Stage V sporulation protein S is a small bacterial protein, here from the Terrabacteria group. The site in question is a mostly helical surface, bordered by a strand and loops near the start of its chain.

Target sequence: METLRVSGKSRPNAVAGAIAALLRTQGEVEVQAIGPAAVNQAVKAIAIARGYIVPDQLDLQTQPAFVKLDLEEEERTAVRFTIASYKTQ

The starting binder is a nanobody: QVQLQESGGGLVQPGGSLRLSCAASGFTFSKYLLYWVRQAPEKGLEWVSTIDQDGEFAYYKDSVKGRFTVSRDNAKNTLYLQMNSLKPEDAAQYYCATDGKSGYSGMGYRGQGTQVTVSS

In silico complex, binder last:
């Protein structure tokens, strides 16, 4: 499963494009966001990706979860979005 | 109508480089996200890269980050993939695709593809 790291500076439409491509080709993707700005961009990207996959007769479901990351000498809490597509027809 | 034509594939040694091109016509190129996808024998279609409408943001499959660079020239209606440090696992038929007119399930707008072969 591919993992996309999102930051507060990520453009939601570009992240959404990557999410849509992964859902179209592989049926699943994981998105990780550290901090409130990154989480905001990730949520926006997921919402936009739903629009991108409508012509494919797909929608998505996601399960956010807290995960802890050890970044050097600091433990950081991130949000992980596990995303899977399903057929809507 | 919508046409996409990939080129630039070939045979290279591991560690070699290739530059793929995708010439597009029949739609307003600059309005759509563009993708590179690939298919190896006995495998499904695999996403490689996505680039946004103005080429400012790009996303890559983890295994190609730092080695592949996607770009677009909206004046020439052309998408590019610069592939460096090629590995045997990169060998595949490479296709370009567009976001807004071709969904995966709709058998999307992509060309015949271009073959990348990596052999020692």
């Amino acid at each position: 499963m591919e993992t996309l790291r999102v930051s507060g500076k990520s453009r939601p439409n570009a992240v959404a494009g990557a999410i849509a491509a992964l859902l179209r080709t592989q049926g699943e993707v994981e998105v990780q966001a550290i901090g409130p700005a990154a989480v905001n961009q990730a949520v926006k990207a997921i919402a936009i990706a739903r629009g991108y996959i409508v012509p494919d007769q797909l929608d998505l479901q996601t399960q956010p979860a807290f995960v802890k990351l050890d970044l050097e000498e600091e433990e950081r809490t991130a949000v992980r979005f596990t995303i899977a597509s399903y057929k809507t027809q | 109508q919508v046409q996409l034509q990939e080129s630039g594939g070939g045979l290279v040694q591991p560690g070699g480089s290739l530059r793929l091109s995708c010439a597009a016509s029949g739609f307003t190129f600059s309005k759509y996200l563009l993708y590179w996808v690939r298919q190896a024998p006995e495998k499904g279609l695999e996403w490689v890269s996505t680039i946004d409408q103005d080429g400012e943001f790009a996303y890559y499959k983890d295994s190609v980050k730092g080695r592949f660079t996607v770009s677009r020239d909206n004046a020439k209606n052309t998408l590019y993939l610069q592939m460096n440090s090629l590995k045997p696992e990169d060998a595949a038929q490479y296709y370009c695709a567009t976001d807004g007119k071709s969904g995966y399930s709709g058998m999307g707008y992509r060309g015949q593809g271009t073959q990348v072969t990596v052999s020692s």

Every verdict on binding here rests on computed structures and interfaces, with nothing measured in a lab. Each step tests a binder mutation against the current lead, initially the starting design. Residues are numbered sequentially along each chain, without an antibody scheme.

## Step 1: Gly103 to Tyr

Q: Might changing Gly103 to Tyr weaken binding?

A: Yes, poorer binding is expected. This CDR3 glycine makes no lasting contact with the target, and the variant cannot be placed reliably, so the contacts leave the loss unexplained.

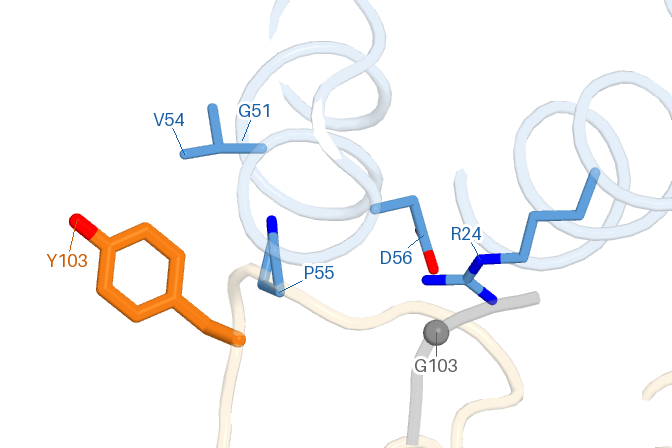
Gly103 to Tyr on the earlier pose, with the old residue gray, the new orange, and target residues including Arg24, Pro55 and Asp56 blue. Here and below, any dashes link polar atoms that lie close in one sampled model; the text follows the consensus of the predictions, so the two can differ.

## Step 2: Leu33 to Lys

Q: How does Leu33 to Lys affect binding strength?

A: Predicted strength falls sharply. In CDR1, Leu33 rests against the target's Tyr52. The lysine variant has no dependable pose, perhaps because it puts a charge into a greasy contact.

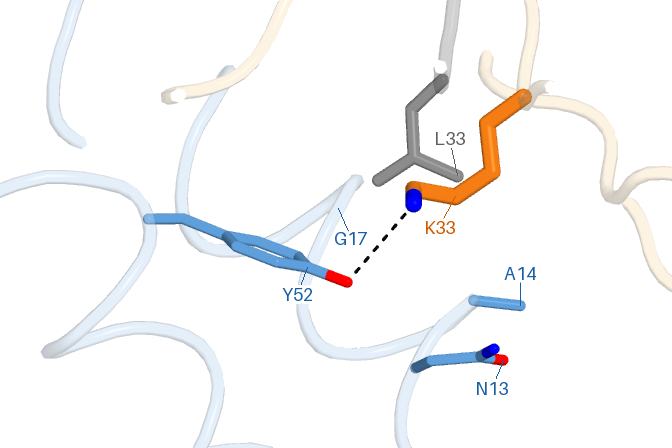
Leu33 to Lys, near target Asn13, Ala14 and Tyr52.

## Step 3: Leu33 to Phe

Q: What's the predicted effect of Leu33 to Phe?

A: Negative. Phenylalanine is hydrophobic too, yet the binder's placement becomes uncertain. A rigid ring may fit less well than leucine beside target Tyr52.

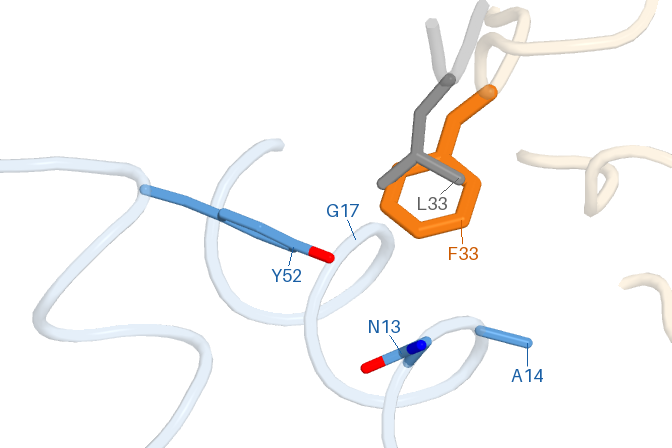
Leu33 to Phe, near target Ala14, Gly17 and Tyr52.

## Step 4: Thr50 to Tyr

Q: Might the Thr50 to Tyr variant bind more poorly?

A: Yes, far poorer binding is expected. Thr50 in CDR2 sits against Ala18 on a target helix. No convincing pose emerges with tyrosine, which is probably too large for that space.

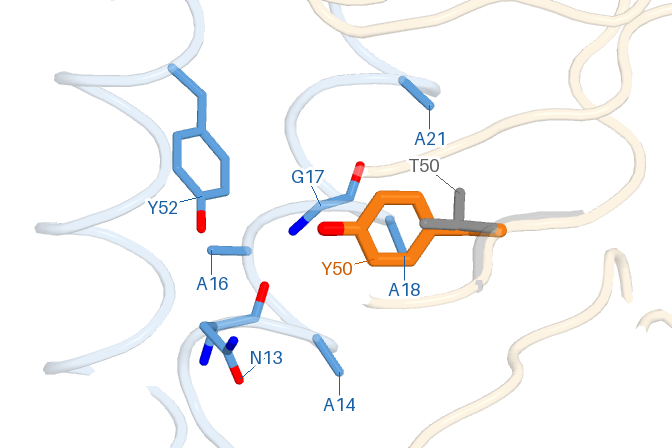
Thr50 to Tyr on the earlier pose, with target Ala14, Gly17 and Ala18.

## Step 5: Gln53 to Asp

Q: What impact does Gln53 to Asp have on binding?

A: Modelled binding weakens. Gln53 in CDR2 hydrogen-bonds to target Asn13. The variant's pose is unclear, but aspartate is shorter and lacks the amide, so it may lose that bond.

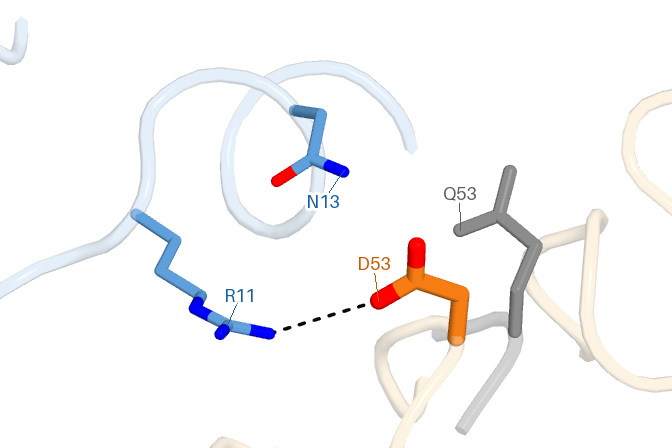
Gln53 to Asp, with target Arg11 and Asn13.

## Step 6: Asp52 to Trp

Q: What's the effect of Asp52 to Trp, in brief?

A: Strongly negative, by prediction. Asp52 in CDR2 forms a salt bridge with Arg11 in a target loop. Tryptophan removes the charge and adds bulk, and either could explain why no reliable pose appears.

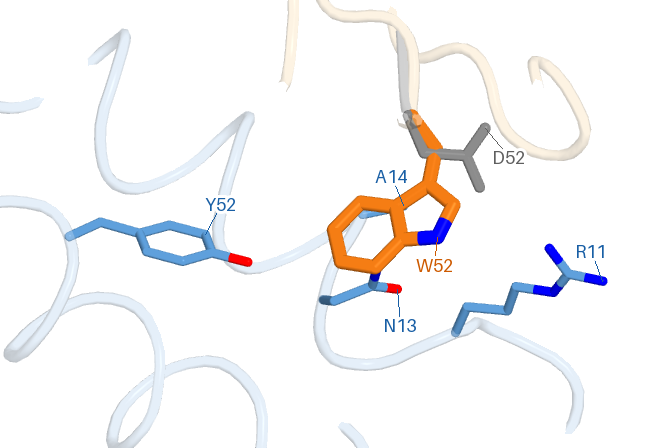
Asp52 to Trp on the earlier pose, with target Arg11, Asn13 and Ala14.

## Step 7: Gln53 to Glu

Q: Should we expect weaker binding from Gln53 to Glu?

A: Yes, weaker binding is predicted, with an uncertain pose. Glutamate matches glutamine's length, so reach alone seems not to be the issue. Both acids add charge and lack an amide donor, suggesting that target Asn13 prefers a neutral hydrogen-bond partner.

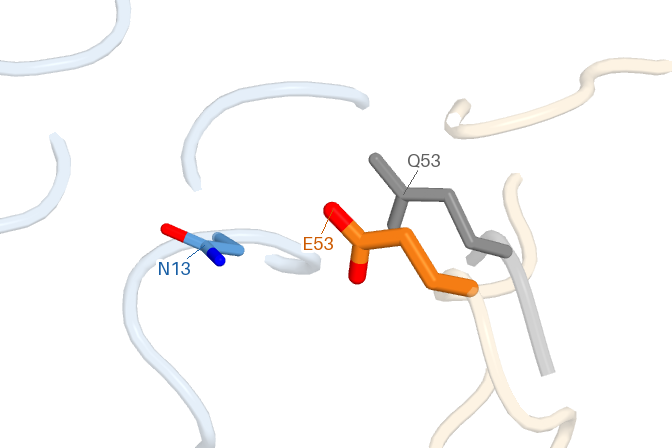
Gln53 to Glu, beside target Asn13.

## Step 8: Leu33 to Asp

Q: What does Leu33 to Asp do to binding strength?

A: Computed strength drops steeply. Leucine's contact with target Tyr52 gives way to an unresolved arrangement. Both charges fare badly here, which points to a need for a nonpolar side chain.

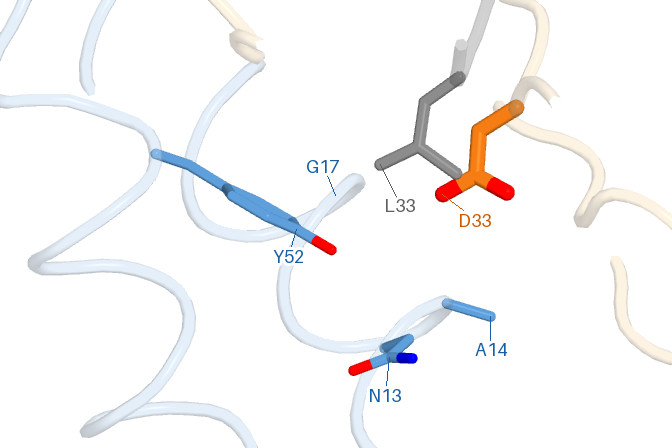
Leu33 to Asp, near target Asn13, Ala14 and Tyr52.

## Step 9: Tyr59 to Lys

Q: In short, what's the predicted effect of Tyr59 to Lys?

A: Very negative. This CDR2 ring covers target Ala14, Val15 and Ala18. Lysine yields no trustworthy pose, and a thin, charged chain is probably a poor cover for that hydrophobic patch.

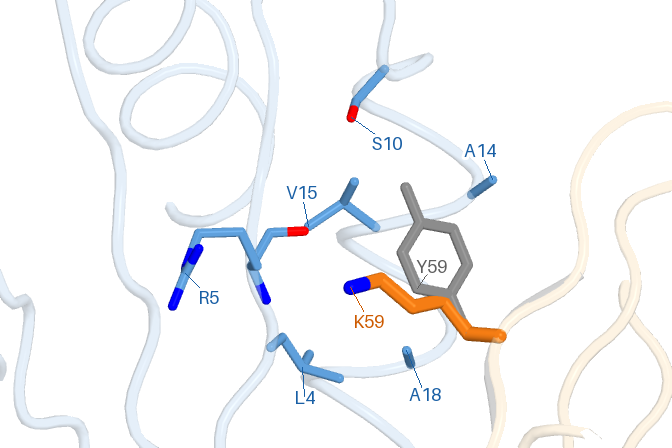
Tyr59 to Lys on the earlier pose, with target Leu4, Ala14, Val15 and Ala18.

## Step 10: Tyr35 to Glu

Q: Might Tyr35 to Glu loosen binding?

A: Yes, looser binding is expected. Tyr35 in CDR1 lies on target Gly17 and Ala21. These small helix residues offer no partner for a charge, which may be why the variant's placement is doubtful.

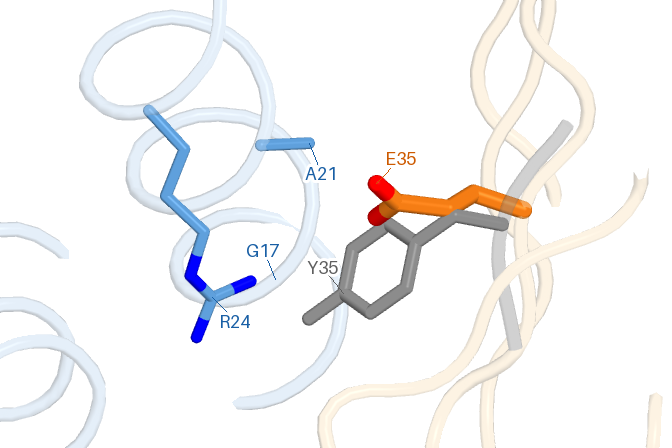
Tyr35 to Glu, with target Gly17, Ala21 and Arg24.

## Step 11: Tyr104 to Arg

Q: How does Tyr104 to Arg change binding strength?

A: Predicted strength increases, and this variant becomes the current lead. The CDR3 tyrosine only grazes target Arg24 and Asp56, and arginine holds no persistent contact. Elsewhere, the binder's Trp47 gains a backbone hydrogen bond to target Gln26. The benefit may be indirect, since contacts at position 104 don't explain it.

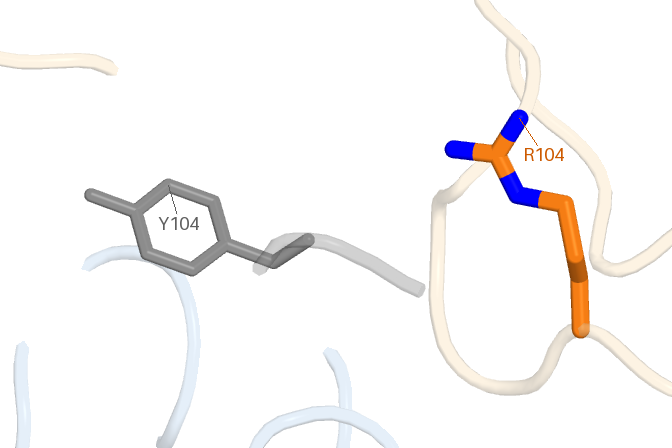
Tyr104 to Arg, with the old binder laid onto the new pose and no target residue close enough to draw.

## Step 12: Leu33 to Phe, with Arg104

Q: Briefly, what's the effect of Leu33 to Phe in the current lead?

A: Strongly negative, in the prediction. Leucine still meets target Tyr52, and phenylalanine again leaves the pose unsettled. A loss in both backgrounds suggests that shape matters as well as hydrophobicity.

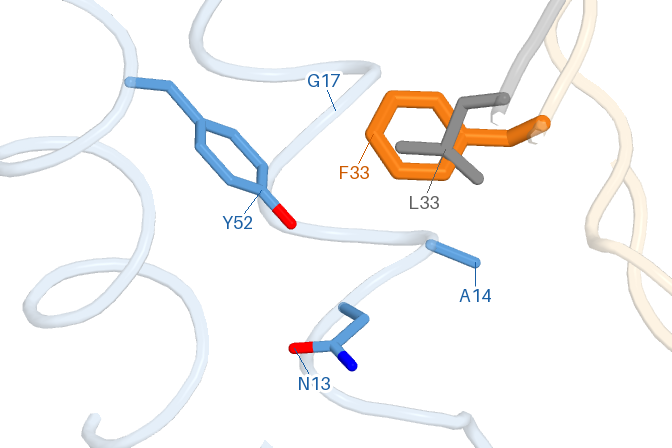
Leu33 to Phe, near target Asn13, Gly17 and Tyr52.

## Step 13: Thr50 to Ala

Q: Could Thr50 to Ala make binding poorer?

A: Yes, much poorer binding is predicted, with no clear pose. Alanine may leave a gap where threonine touches target Ala18. Since tyrosine also fares badly, this spot seems to need a close fit.

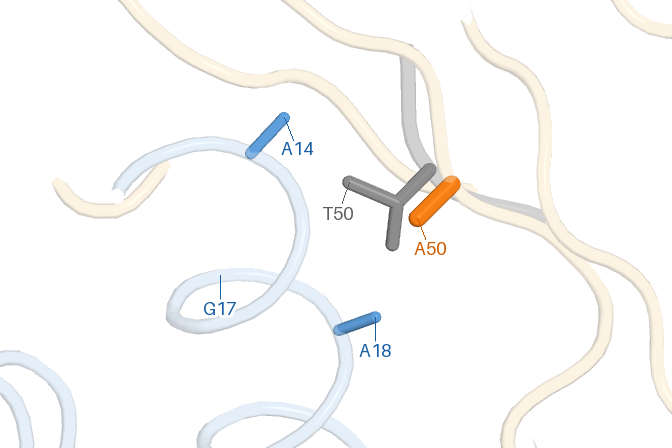
Thr50 to Ala, with target Ala14, Gly17 and Ala18.

## Step 14: Tyr35 to Phe

Q: What impact does Tyr35 to Phe have on binding strength?

A: Modelled strength decreases greatly, and the binder cannot be positioned with confidence. Only the hydroxyl is removed, so it appears to matter, although tyrosine's packing against target Gly17 and Ala21 doesn't reveal why.

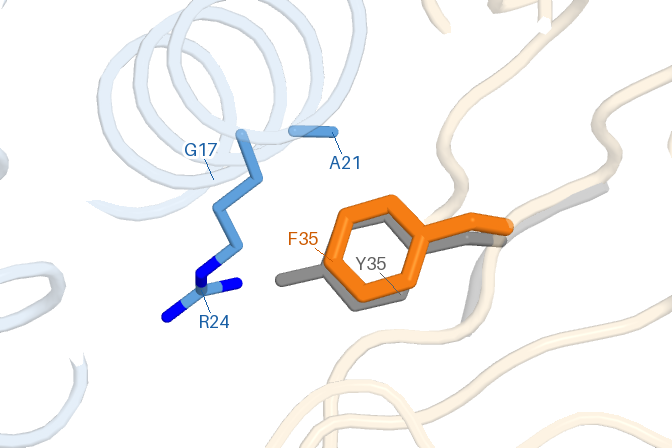
Tyr35 to Phe, with target Gly17, Ala21 and Arg24.

## Step 15: Gly106 to Val

Q: What's the predicted effect of Gly106 to Val?

A: Positive, so Val106 joins Arg104 in the current lead. The CDR3 glycine merely brushes target Arg24 and Asp56. Valine nestles against target Ala20, Ala21 and Tyr52 and makes a backbone hydrogen bond to Arg24. These gains plausibly outweigh the loss of the bond between binder Trp47 and target Gln26.

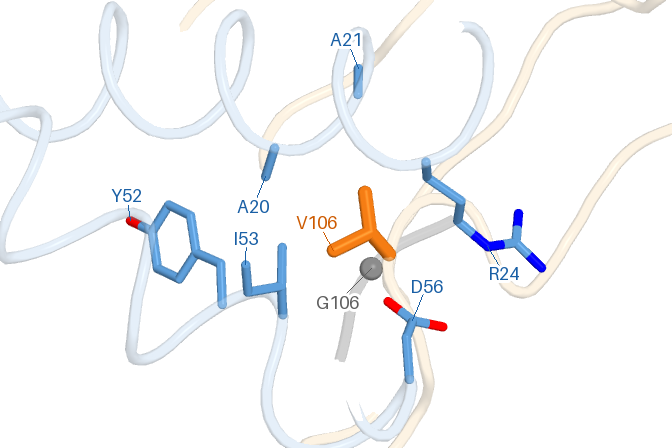
Gly106 to Val, with target Ala20, Ala21, Arg24 and Tyr52.

## Step 16: Asp99 to Ala

Q: Might the Asp99 to Ala variant bind more poorly?

A: No, similar binding is expected, and the current lead keeps Asp99. This CDR3 residue forms a salt bridge with target Arg24 in the starting design but has no stable contact by now. Alanine touches target Gly17 and makes a backbone hydrogen bond to Arg24.

Packing also shifts elsewhere. Binder Leu33 picks up target Asn13 and Tyr52, and binder Val37 replaces Leu45 against target Thr25. The binder's Tyr35 and Trp47 lose target Gly17 and Ala21, respectively. The gains and losses seem to cancel.

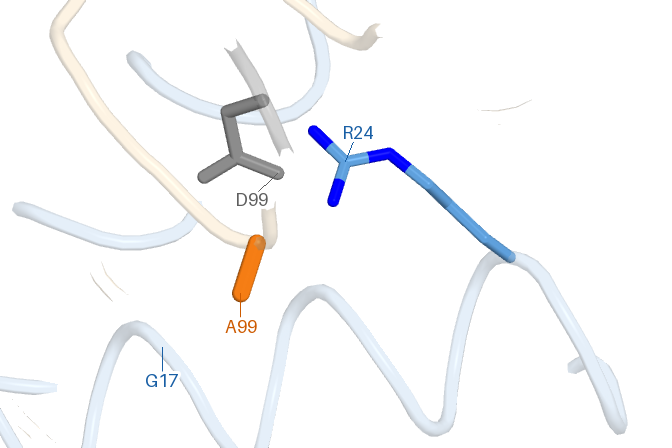
Asp99 to Ala, with the old binder laid onto the new pose, near target Gly17 and Arg24.

## Step 17: Asp54 to Trp

Q: How does Asp54 to Trp affect binding strength?

A: Predicted strength rises, and the mutation is kept. This CDR2 position trades a salt bridge with target Arg11 for packing against it. An aromatic face suits arginine's flat, charged group, and binder Asp52 and Glu56 still supply salt bridges, which may make the trade worthwhile. Binder Trp47 also regains its backbone bond to target Gln26, while binder Tyr59 loses a hydrogen bond to target Ser10.

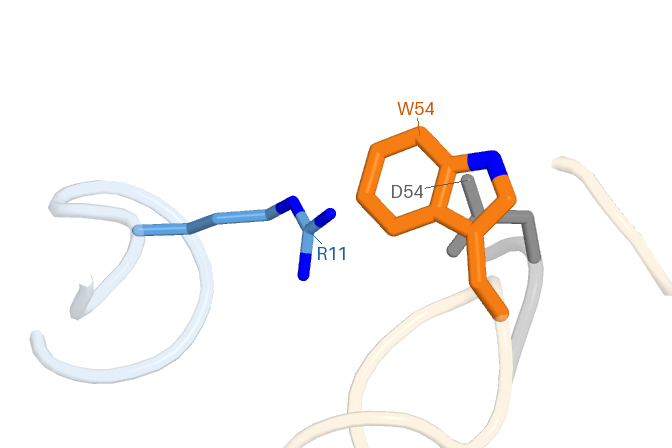
Asp54 to Trp, beside target Arg11.

## What this target wants

The best design of the series combines Tyr104 to Arg, Gly106 to Val and Asp54 to Trp. Its predicted binding is far better than the starting design's, and its modelled interface is moderately confident.

Its sequence: QVQLQESGGGLVQPGGSLRLSCAASGFTFSKYLLYWVRQAPEKGLEWVSTIDQWGEFAYYKDSVKGRFTVSRDNAKNTLYLQMNSLKPEDAAQYYCATDGKSGRSVMGYRGQGTQVTVSS

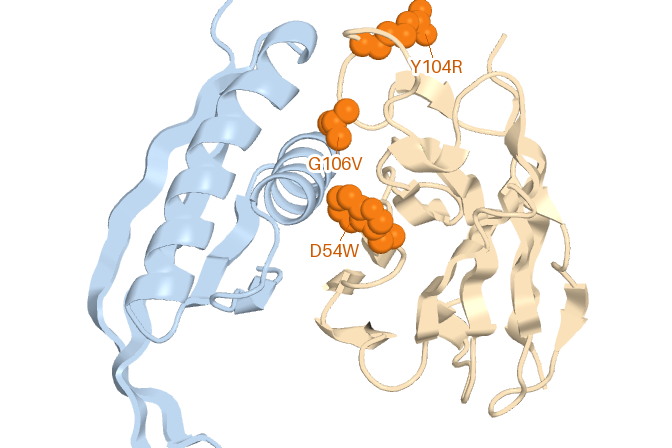
The whole final complex, with the target pale blue, the binder pale orange, and side chains that differ from the start as orange spheres.

The predictions favor a snug, uncharged surface against the target's alanine-rich helix. On the binder, that means leucine at 33 (which ends up against target Ala14), threonine at 50, tyrosines at 35 and 59, and a compact hydrophobic residue such as valine at 106. In the framework, Trp47 covers target Leu4, Ala21 and Leu22, and Lys61 pairs with target Glu2, though no step tests either.

Around target Arg11, the favored binder has acids at 52 and 56 (the latter untested), a tryptophan at 54 and a neutral glutamine at 53. Placement matters, as the same Asp to Trp swap helps predicted binding at 54 and badly hurts it at 52. Arginine is preferred to tyrosine at 104, for no evident contact reason.

The predictions argue against charges at binder positions 33, 35 and 59, acids at 53, and bulky rings at 33, 50, 52 and 103. They also discourage even small trims to Thr50 or Tyr35.